Target sequence: MGLVDFSCFPRRSVLCVDAKSFFASVEAVRRGLDPLEAYIAVVSDARRAGAVVLASSPRVKSEYNIKTGNRLFEIPKRSPIMVVEPNKGQ

Starting binder, an 89-residue minibinder: HLYSAEEVLRRVRELLDSGRLYAELSFLVEDSNGRPYPLRVTRRGRRLVIRARLPRRQLADAVYVALDIIMIAESRGFRVRVEMEVFDN

Co-folded model of the target and the binder:
Amino acid sequence: MGLVDFSCFPRRSVLCVDAKSFFASVEAVRRGLDPLEAYIAVVSDARRAGAVVLASSPRVKSEYNIKTGNRLFEIPKRSPIMVVEPNKGQ
Amino acid sequence: HLYSAEEVLRRVRELLDSGRLYAELSFLVEDSNGRPYPLRVTRRGRRLVIRARLPRRQLADAVYVALDIIMIAESRGFRVRVEMEVFDN
Repeated sequence: MGLVDFSCFPRRSVLCVDAKSFFASVEAVRRGLDPLEAYIAVVSDARRAGAVVLASSPRVKSEYNIKTGNRLFEIPKRSPIMVVEPNKGQ
Repeated sequence: HLYSAEEVLRRVRELLDSGRLYAELSFLVEDSNGRPYPLRVTRRGRRLVIRARLPRRQLADAVYVALDIIMIAESRGFRVRVEMEVFDN
């Protein structure tokens, strides 16, 4: 196996998500945050511990394993994860 | 040709309503600062893929355009994916 020189690879990040998960990226942008770095989980009802997570940002998925189908009570309270509801009135 | 977000949405709507099952639209889209970024929209059956390659500073603008495309496509029963390559420089 030869030595691989990673200095030739361009620095890039890839956002590959279905439409449902994309709403976490939208909520990040609305708040002036970078969708790739933000810690955002979109939930059905932020006042109910059993509420369903509808979407989560890439950082939340990779670092906390919280994604669509998880419940609000599974989100650690002492985490940087911002819990939001879908945009109402639209 | 440099497309506004509104022109992109019009062209996507026309494609989705046209009955063509396999097509790709390629745009050079003007962001809020007047700078272009490439955007591709690929239809295969009832699936749509939105692709962009852009510097991080244009990501917010592209996210909003992608959202608008998603809204149009999902209202018509399409399944949509978004694939964005973001450069840090």

The target is a UmuC domain-containing protein. Binder strand 4 pairs with the target backbone at S13, L15, V17 and A19. Binder helix 2 lies against the target's helical residues F22, F23, V26, V29 and R30 and reaches its loop at D34, P35 and L36. All structures and binding outcomes here are predictions, with no affinity measurements behind them.

Each variant is compared with its parent, the best design so far, which is initially the starting binder. Mutations are always in the binder.

What does V63I+V82W do?

Prediction: The pair impairs binding. I63 meets target F22, V26 and V29 as valine does. On strand 4, W82 reaches further, to target L15 and S25, but binder V80 loses its backbone hydrogen bond to target A19. The bulky indole may pry the strands apart, though neither mutation is tested alone. The parent stays.

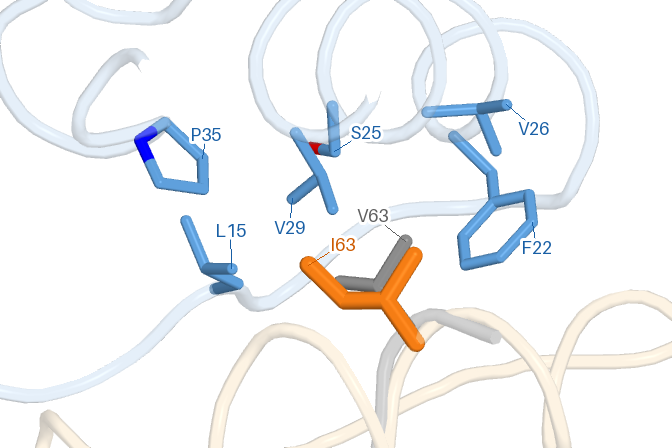
V63I near target F22, V26 and V29, with the old side chain gray, the new one orange and target residues blue. Dashes in these pictures mark polar contacts in a single prediction; the text follows the consensus of the predictions, so the two can differ.

How does L59V+E83Y fare?

Prediction: It impairs binding and is dropped. In helix 2, L59 touches target P35 and L36, whereas the shorter valine reaches only P35. Y83 keeps the strand's contact with target C16. Poorer coverage of the loop is a plausible cause, but tyrosine may contribute.

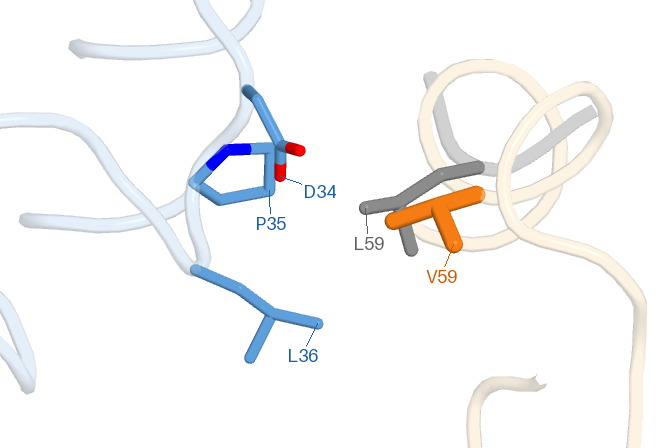
L59V beside target D34, P35 and L36.

What follows from R56M+L59F?

Prediction: Binding is severely impaired, and the parent stays. The variant cannot be placed reliably on the target, so its contacts are unknown. Methionine lacks the charge for the salt bridge between R56 and target D34, and a rigid phenyl ring may fit target P35 and L36 less well than leucine.

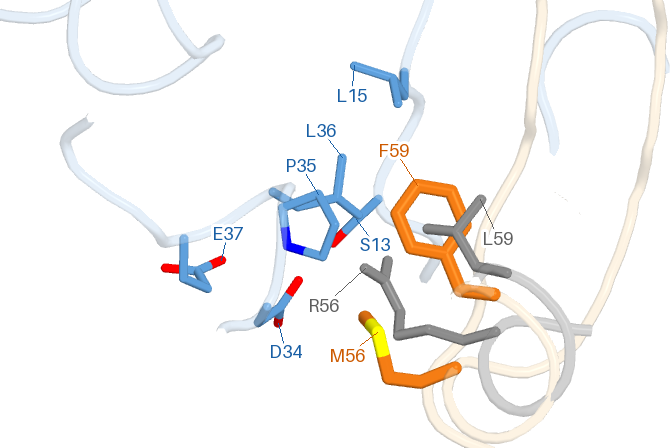
R56M+L59F with target D34, P35 and L36.

What about V63L+L67V, in the middle of helix 2?

Prediction: This pair greatly impairs binding and is set aside. In the parent, V63 rests against target F22, V26 and V29, and L67 against target F23 and V26. No dependable complex emerges for the variant. Both mutations keep the surface hydrophobic, which suggests that shape matters here too.

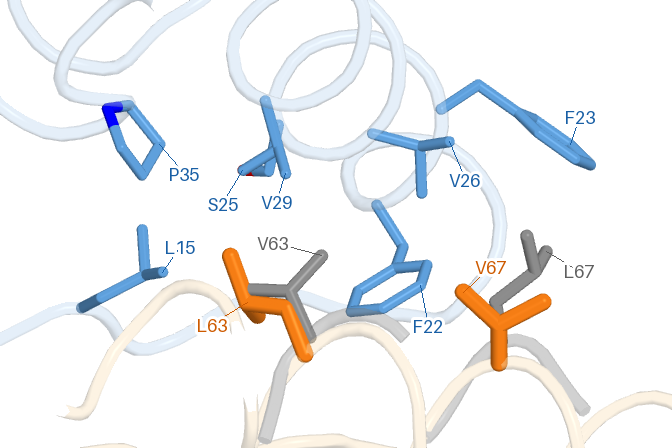
V63L+L67V facing target F22, F23, V26 and V29.

How does D88H, at the end of strand 4, compare?

Prediction: Binding is about the same, so the mutation is not adopted. D88 only grazes target R11. Histidine makes a backbone hydrogen bond to it, lies against target R11 and R12, and hydrogen-bonds to target S13. Elsewhere, contacts form with target M1 and L3 while binder A60 leaves target V29. A busier interface need not rank higher.

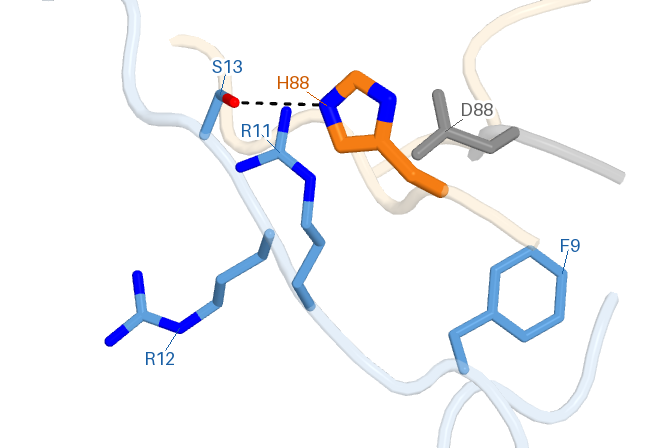
D88H near target R11, R12 and S13.

What is the effect of E83M?

Prediction: Binding is essentially unchanged, and E83 stays. Both side chains rest on target C16, so this strand contact does not seem to need a negative charge.

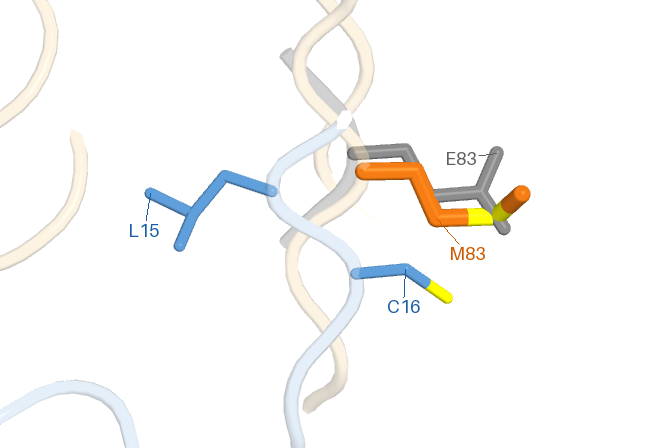
E83M beside target L15 and C16.

What happens with A60Q+R81A?

Prediction: The mutations impair binding and are dropped. The small A60 in helix 2 sits against target V29, while R81 on strand 4 only brushes target V17 and D18. Glutamine may crowd the helices, but the variant's placement is uncertain and the loss of arginine could also matter.

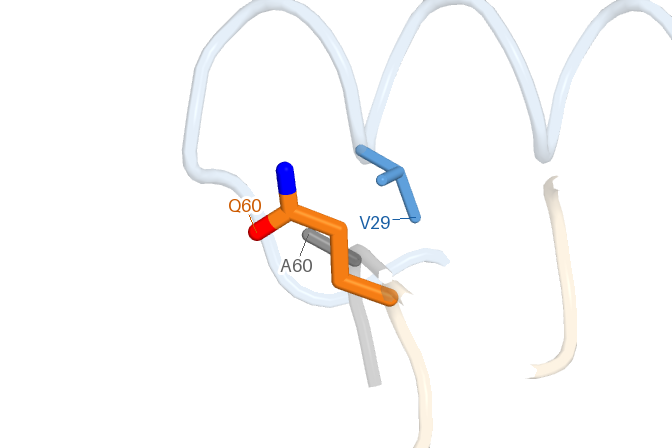
A60Q next to target V29.

How does D88N fare?

Prediction: It leaves binding much as it is, and the parent stays. Asparagine removes the charge but only skims target R11, R12 and S13, remaining about as peripheral as aspartate.

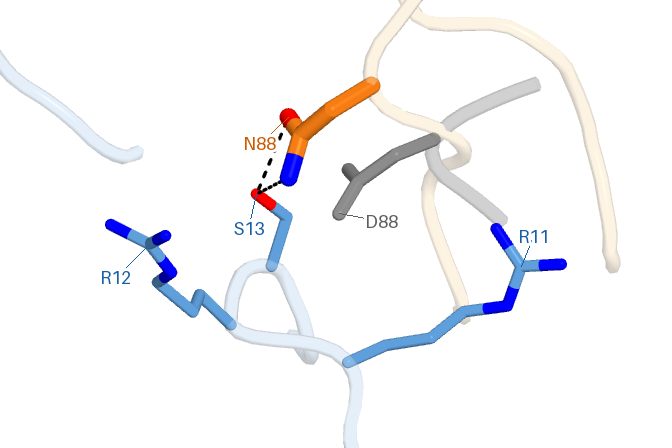
D88N near target R11, R12 and S13.

What does V86N do?

Prediction: It impairs binding and is not kept. V86 on strand 4 bonds through its backbone to target S13, and its side chain touches target L36. The variant has no trustworthy bound arrangement. Polar asparagine probably suits both the strand and the neighbouring leucine less well than valine does.

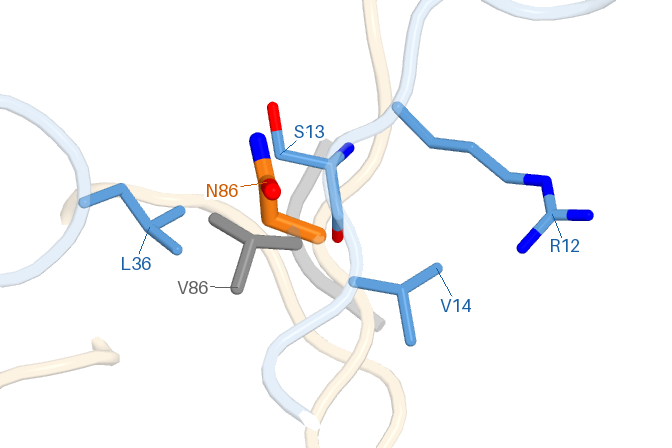
V86N, laid onto the parent's pose, with target S13, V14 and L36.

What comes of L59W+N89E?

Prediction: Binding is strongly impaired, so the parent remains. L59 normally meets target P35 and L36, while the terminal N89 has no consistent partner. The variant finds no reliable position on the target. Tryptophan may be hard to accommodate in this parent, although its effect is not separated from that of the added charge.

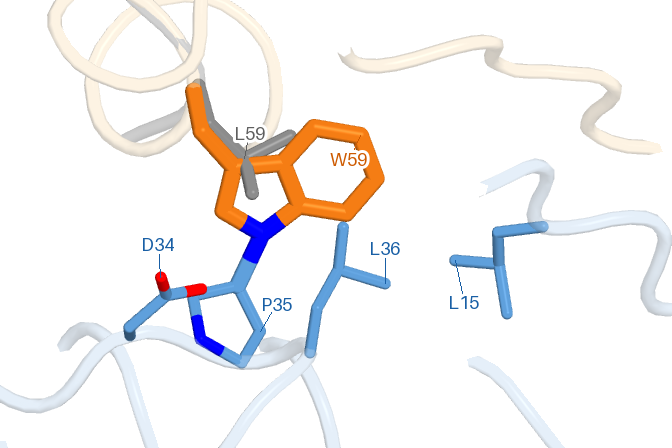
L59W with target L15, D34, P35 and L36.

What about R56H?

Prediction: Binding holds about level, and R56 is retained. Histidine stays against target D34 and replaces the salt bridge with a hydrogen bond. A polar partner appears sufficient for this aspartate.

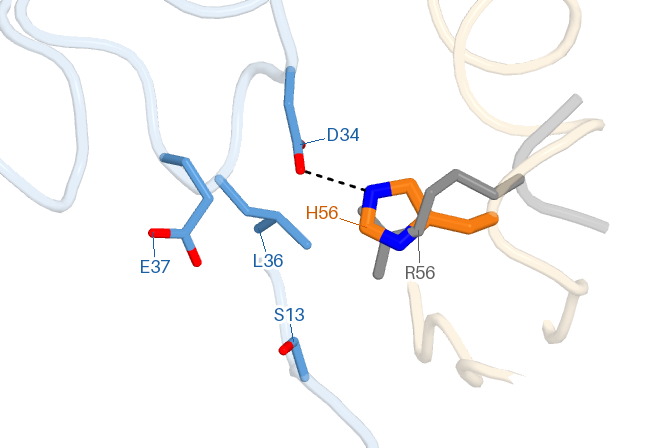
R56H near target D34, L36 and E37.

How does Y64T+E85T compare?

Prediction: The pair impairs binding and is discarded. Y64 in helix 2 covers target V29 and R30, while threonine scarcely reaches V29. On the strand, T85 still touches target R12 but cannot form the salt bridge that E85 makes. Either loss could account for the result.

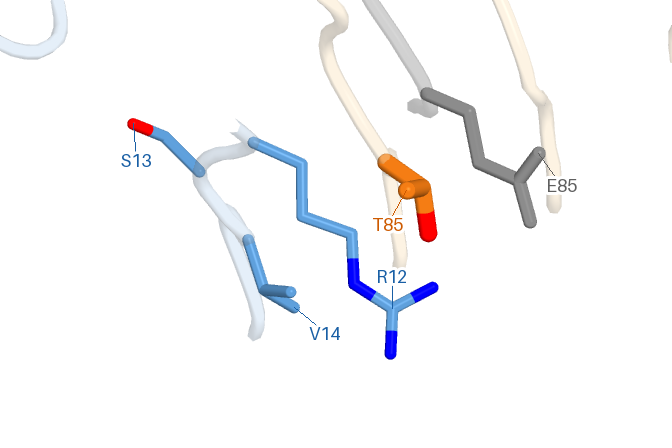
E85T beside target R12, S13 and V14.

What is the effect of L54M, on strand 3?

Prediction: It improves binding and becomes the parent. L54 has no lasting target contact, and methionine only brushes target F6. Nearby, however, binder P38 gains target V4 and F6, and binder R53 also meets target F6, while binder R56 and A60 lose some packing. The benefit may be indirect, through better seating of the target's N-terminal loop.

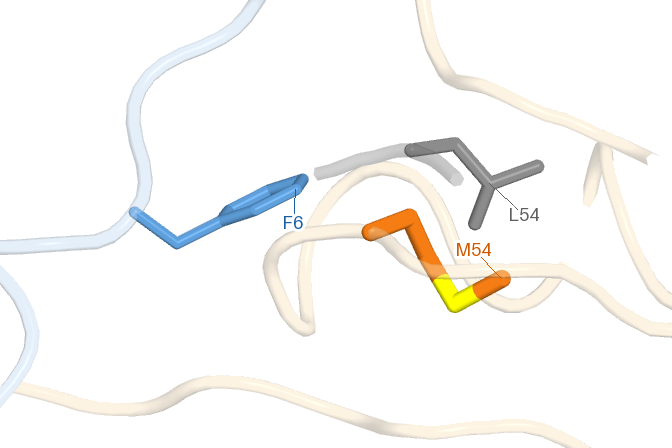
L54M near target F6.

What happens with V82I+D88H?

Prediction: Together they improve binding, and both are carried forward. I82 keeps the backbone bond to target V17 and the contact with F22, and adds nonpolar contact with target V17 and A19. H88 keeps the backbone bond to target R11 that D88 makes in this parent, adding packing against target R11 and R12 and a hydrogen bond to S13. The earlier neutral result for D88H points toward isoleucine, but that was on a different parent.

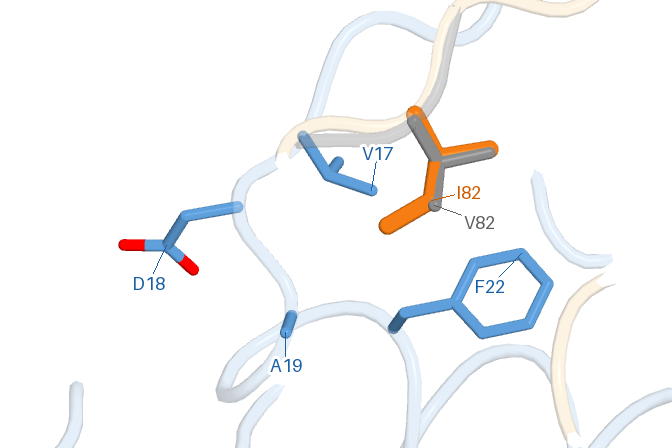
V82I among target V17, A19 and F22.

What does I82F do?

Prediction: It sharply impairs binding, so I82 stays. Phenylalanine retains the backbone bond and touches target V17 and F22, but loses target A19. That modest change hardly explains so large an effect. As with W82, an aromatic ring may be too bulky where the target's strand and helix meet.

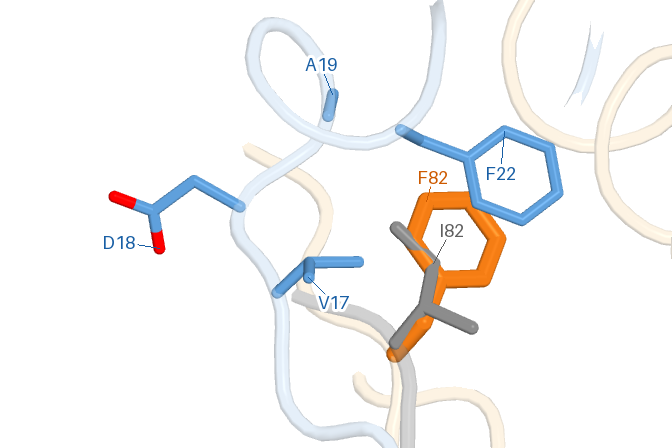
I82F among target V17, A19 and F22.

How does L67H+M84Y fare?

Prediction: Binding improves, making this the new parent. H67 meets target F23 and V26 as leucine does. Y84 keeps its backbone bond to target L15, and its side chain contacts that leucine in place of target F22. Binder L59 and A60 regain target L36 and V29, while I82 loses target A19. Helix 2 may sit better, but neither mutation can take sole credit.

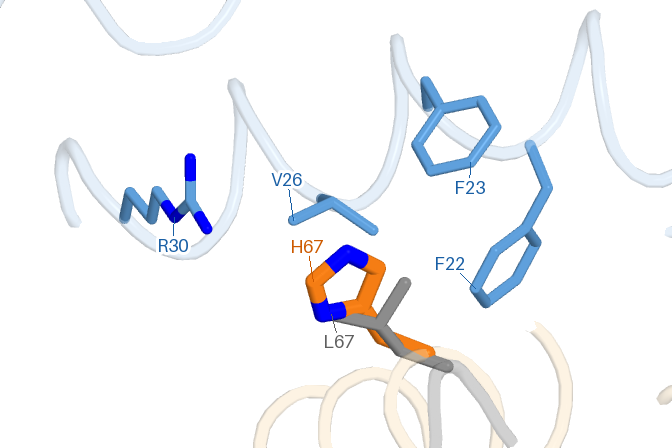
L67H facing target F23 and V26.

What does L59W do by itself on this parent?

Prediction: It heavily impairs binding and is not kept. Tryptophan preserves the contacts with target P35 and L36 and adds target L15, so the contacts alone do not explain the outcome. Binder Y84 also leans on target L15, and the two large rings may compete for room.

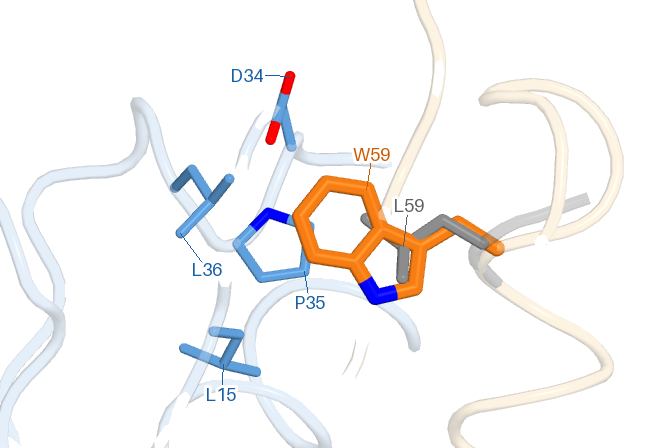
L59W beside target L15, P35 and L36.

What comes of L59W+E74L+I82V+Y84M?

Prediction: The combination improves binding and becomes the parent. W59 spans target L15, D34, P35 and L36, although binder V86 loses its contact with L36. In helix 2, L74 gives a nonpolar partner to target A19, which glutamate hardly reaches. Positions 82 and 84 return to their starting residues, keep their backbone bonds and both touch target F22.

Flexible methionine may leave room for tryptophan that tyrosine does not. This cannot be the whole explanation, since the L59W+N89E variant also has V82 and M84. Other differences between those designs presumably matter too.

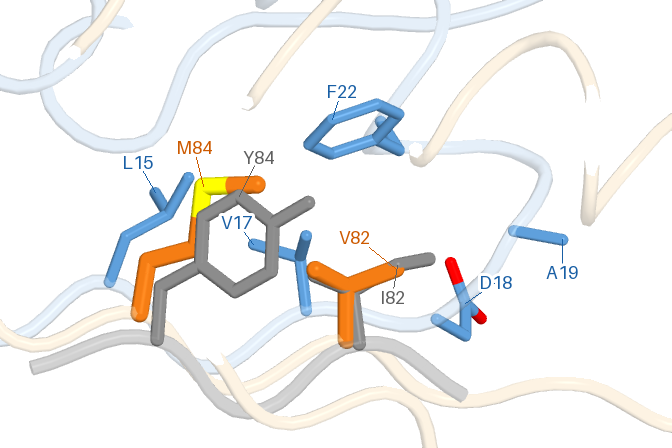
I82V+Y84M with target L15, V17 and F22.

What about L74A?

Prediction: Binding is about unchanged, and L74 stays. Alanine gives up the contact with target A19 at no clear cost, which suggests that this contact is not the main source of the preceding gain.

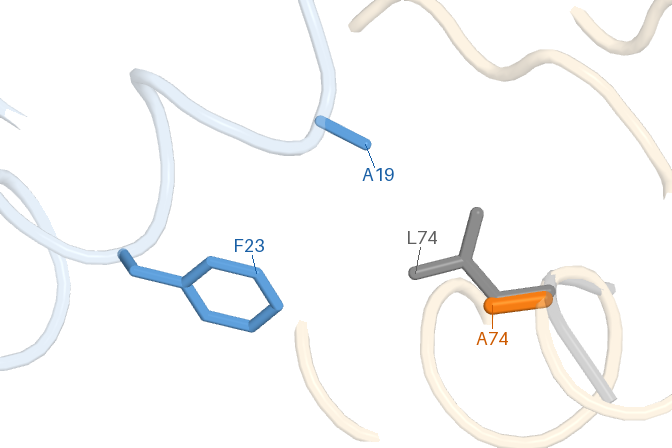
L74A near target A19 and F23.

The best design overall carries L54M+L59W+L67H+E74L+D88H, a set predicted to improve binding greatly over the starting binder.

Final sequence: HLYSAEEVLRRVRELLDSGRLYAELSFLVEDSNGRPYPLRVTRRGRRLVIRARMPRRQWADAVYVAHDIIMIALSRGFRVRVEMEVFHN

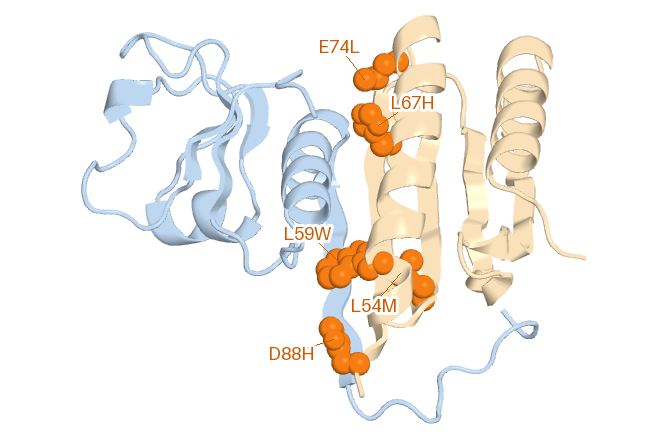
The whole final complex, with the target pale blue, the binder pale orange and side chains that differ from the start as orange spheres.

For this target, the predictions favor a binder that pairs a strand with target R11 to A19 and lays a largely hydrophobic helix across target F22, F23, V26 and V29. Binder positions 80, 82, 84, 86 and 88 supply the backbone bonds. The favored side chains are valine or isoleucine at 82, valine at 86, and glutamate at 85 opposite target R12, with histidine fitting at 88.

On the helix, the best designs keep a small A60, a compact V63, an aromatic Y64 and leucine or histidine at 67. Arginine or histidine at 56 serves target D34. Position 59 covers target P35 and L36 with leucine, or with tryptophan in the final combination that includes M84. Methionine at 54 accompanies added contact with the target's N-terminal loop, while binder positions 74 and 83 allow some latitude.

The predictions argue against aromatic rings at 82, asparagine at 86, and W59 together with Y84. Less directly, since the evidence comes from paired mutations, they also discourage shortening 59 or 64, enlarging 60 or 63, and removing the polar partners of target D34 and R12.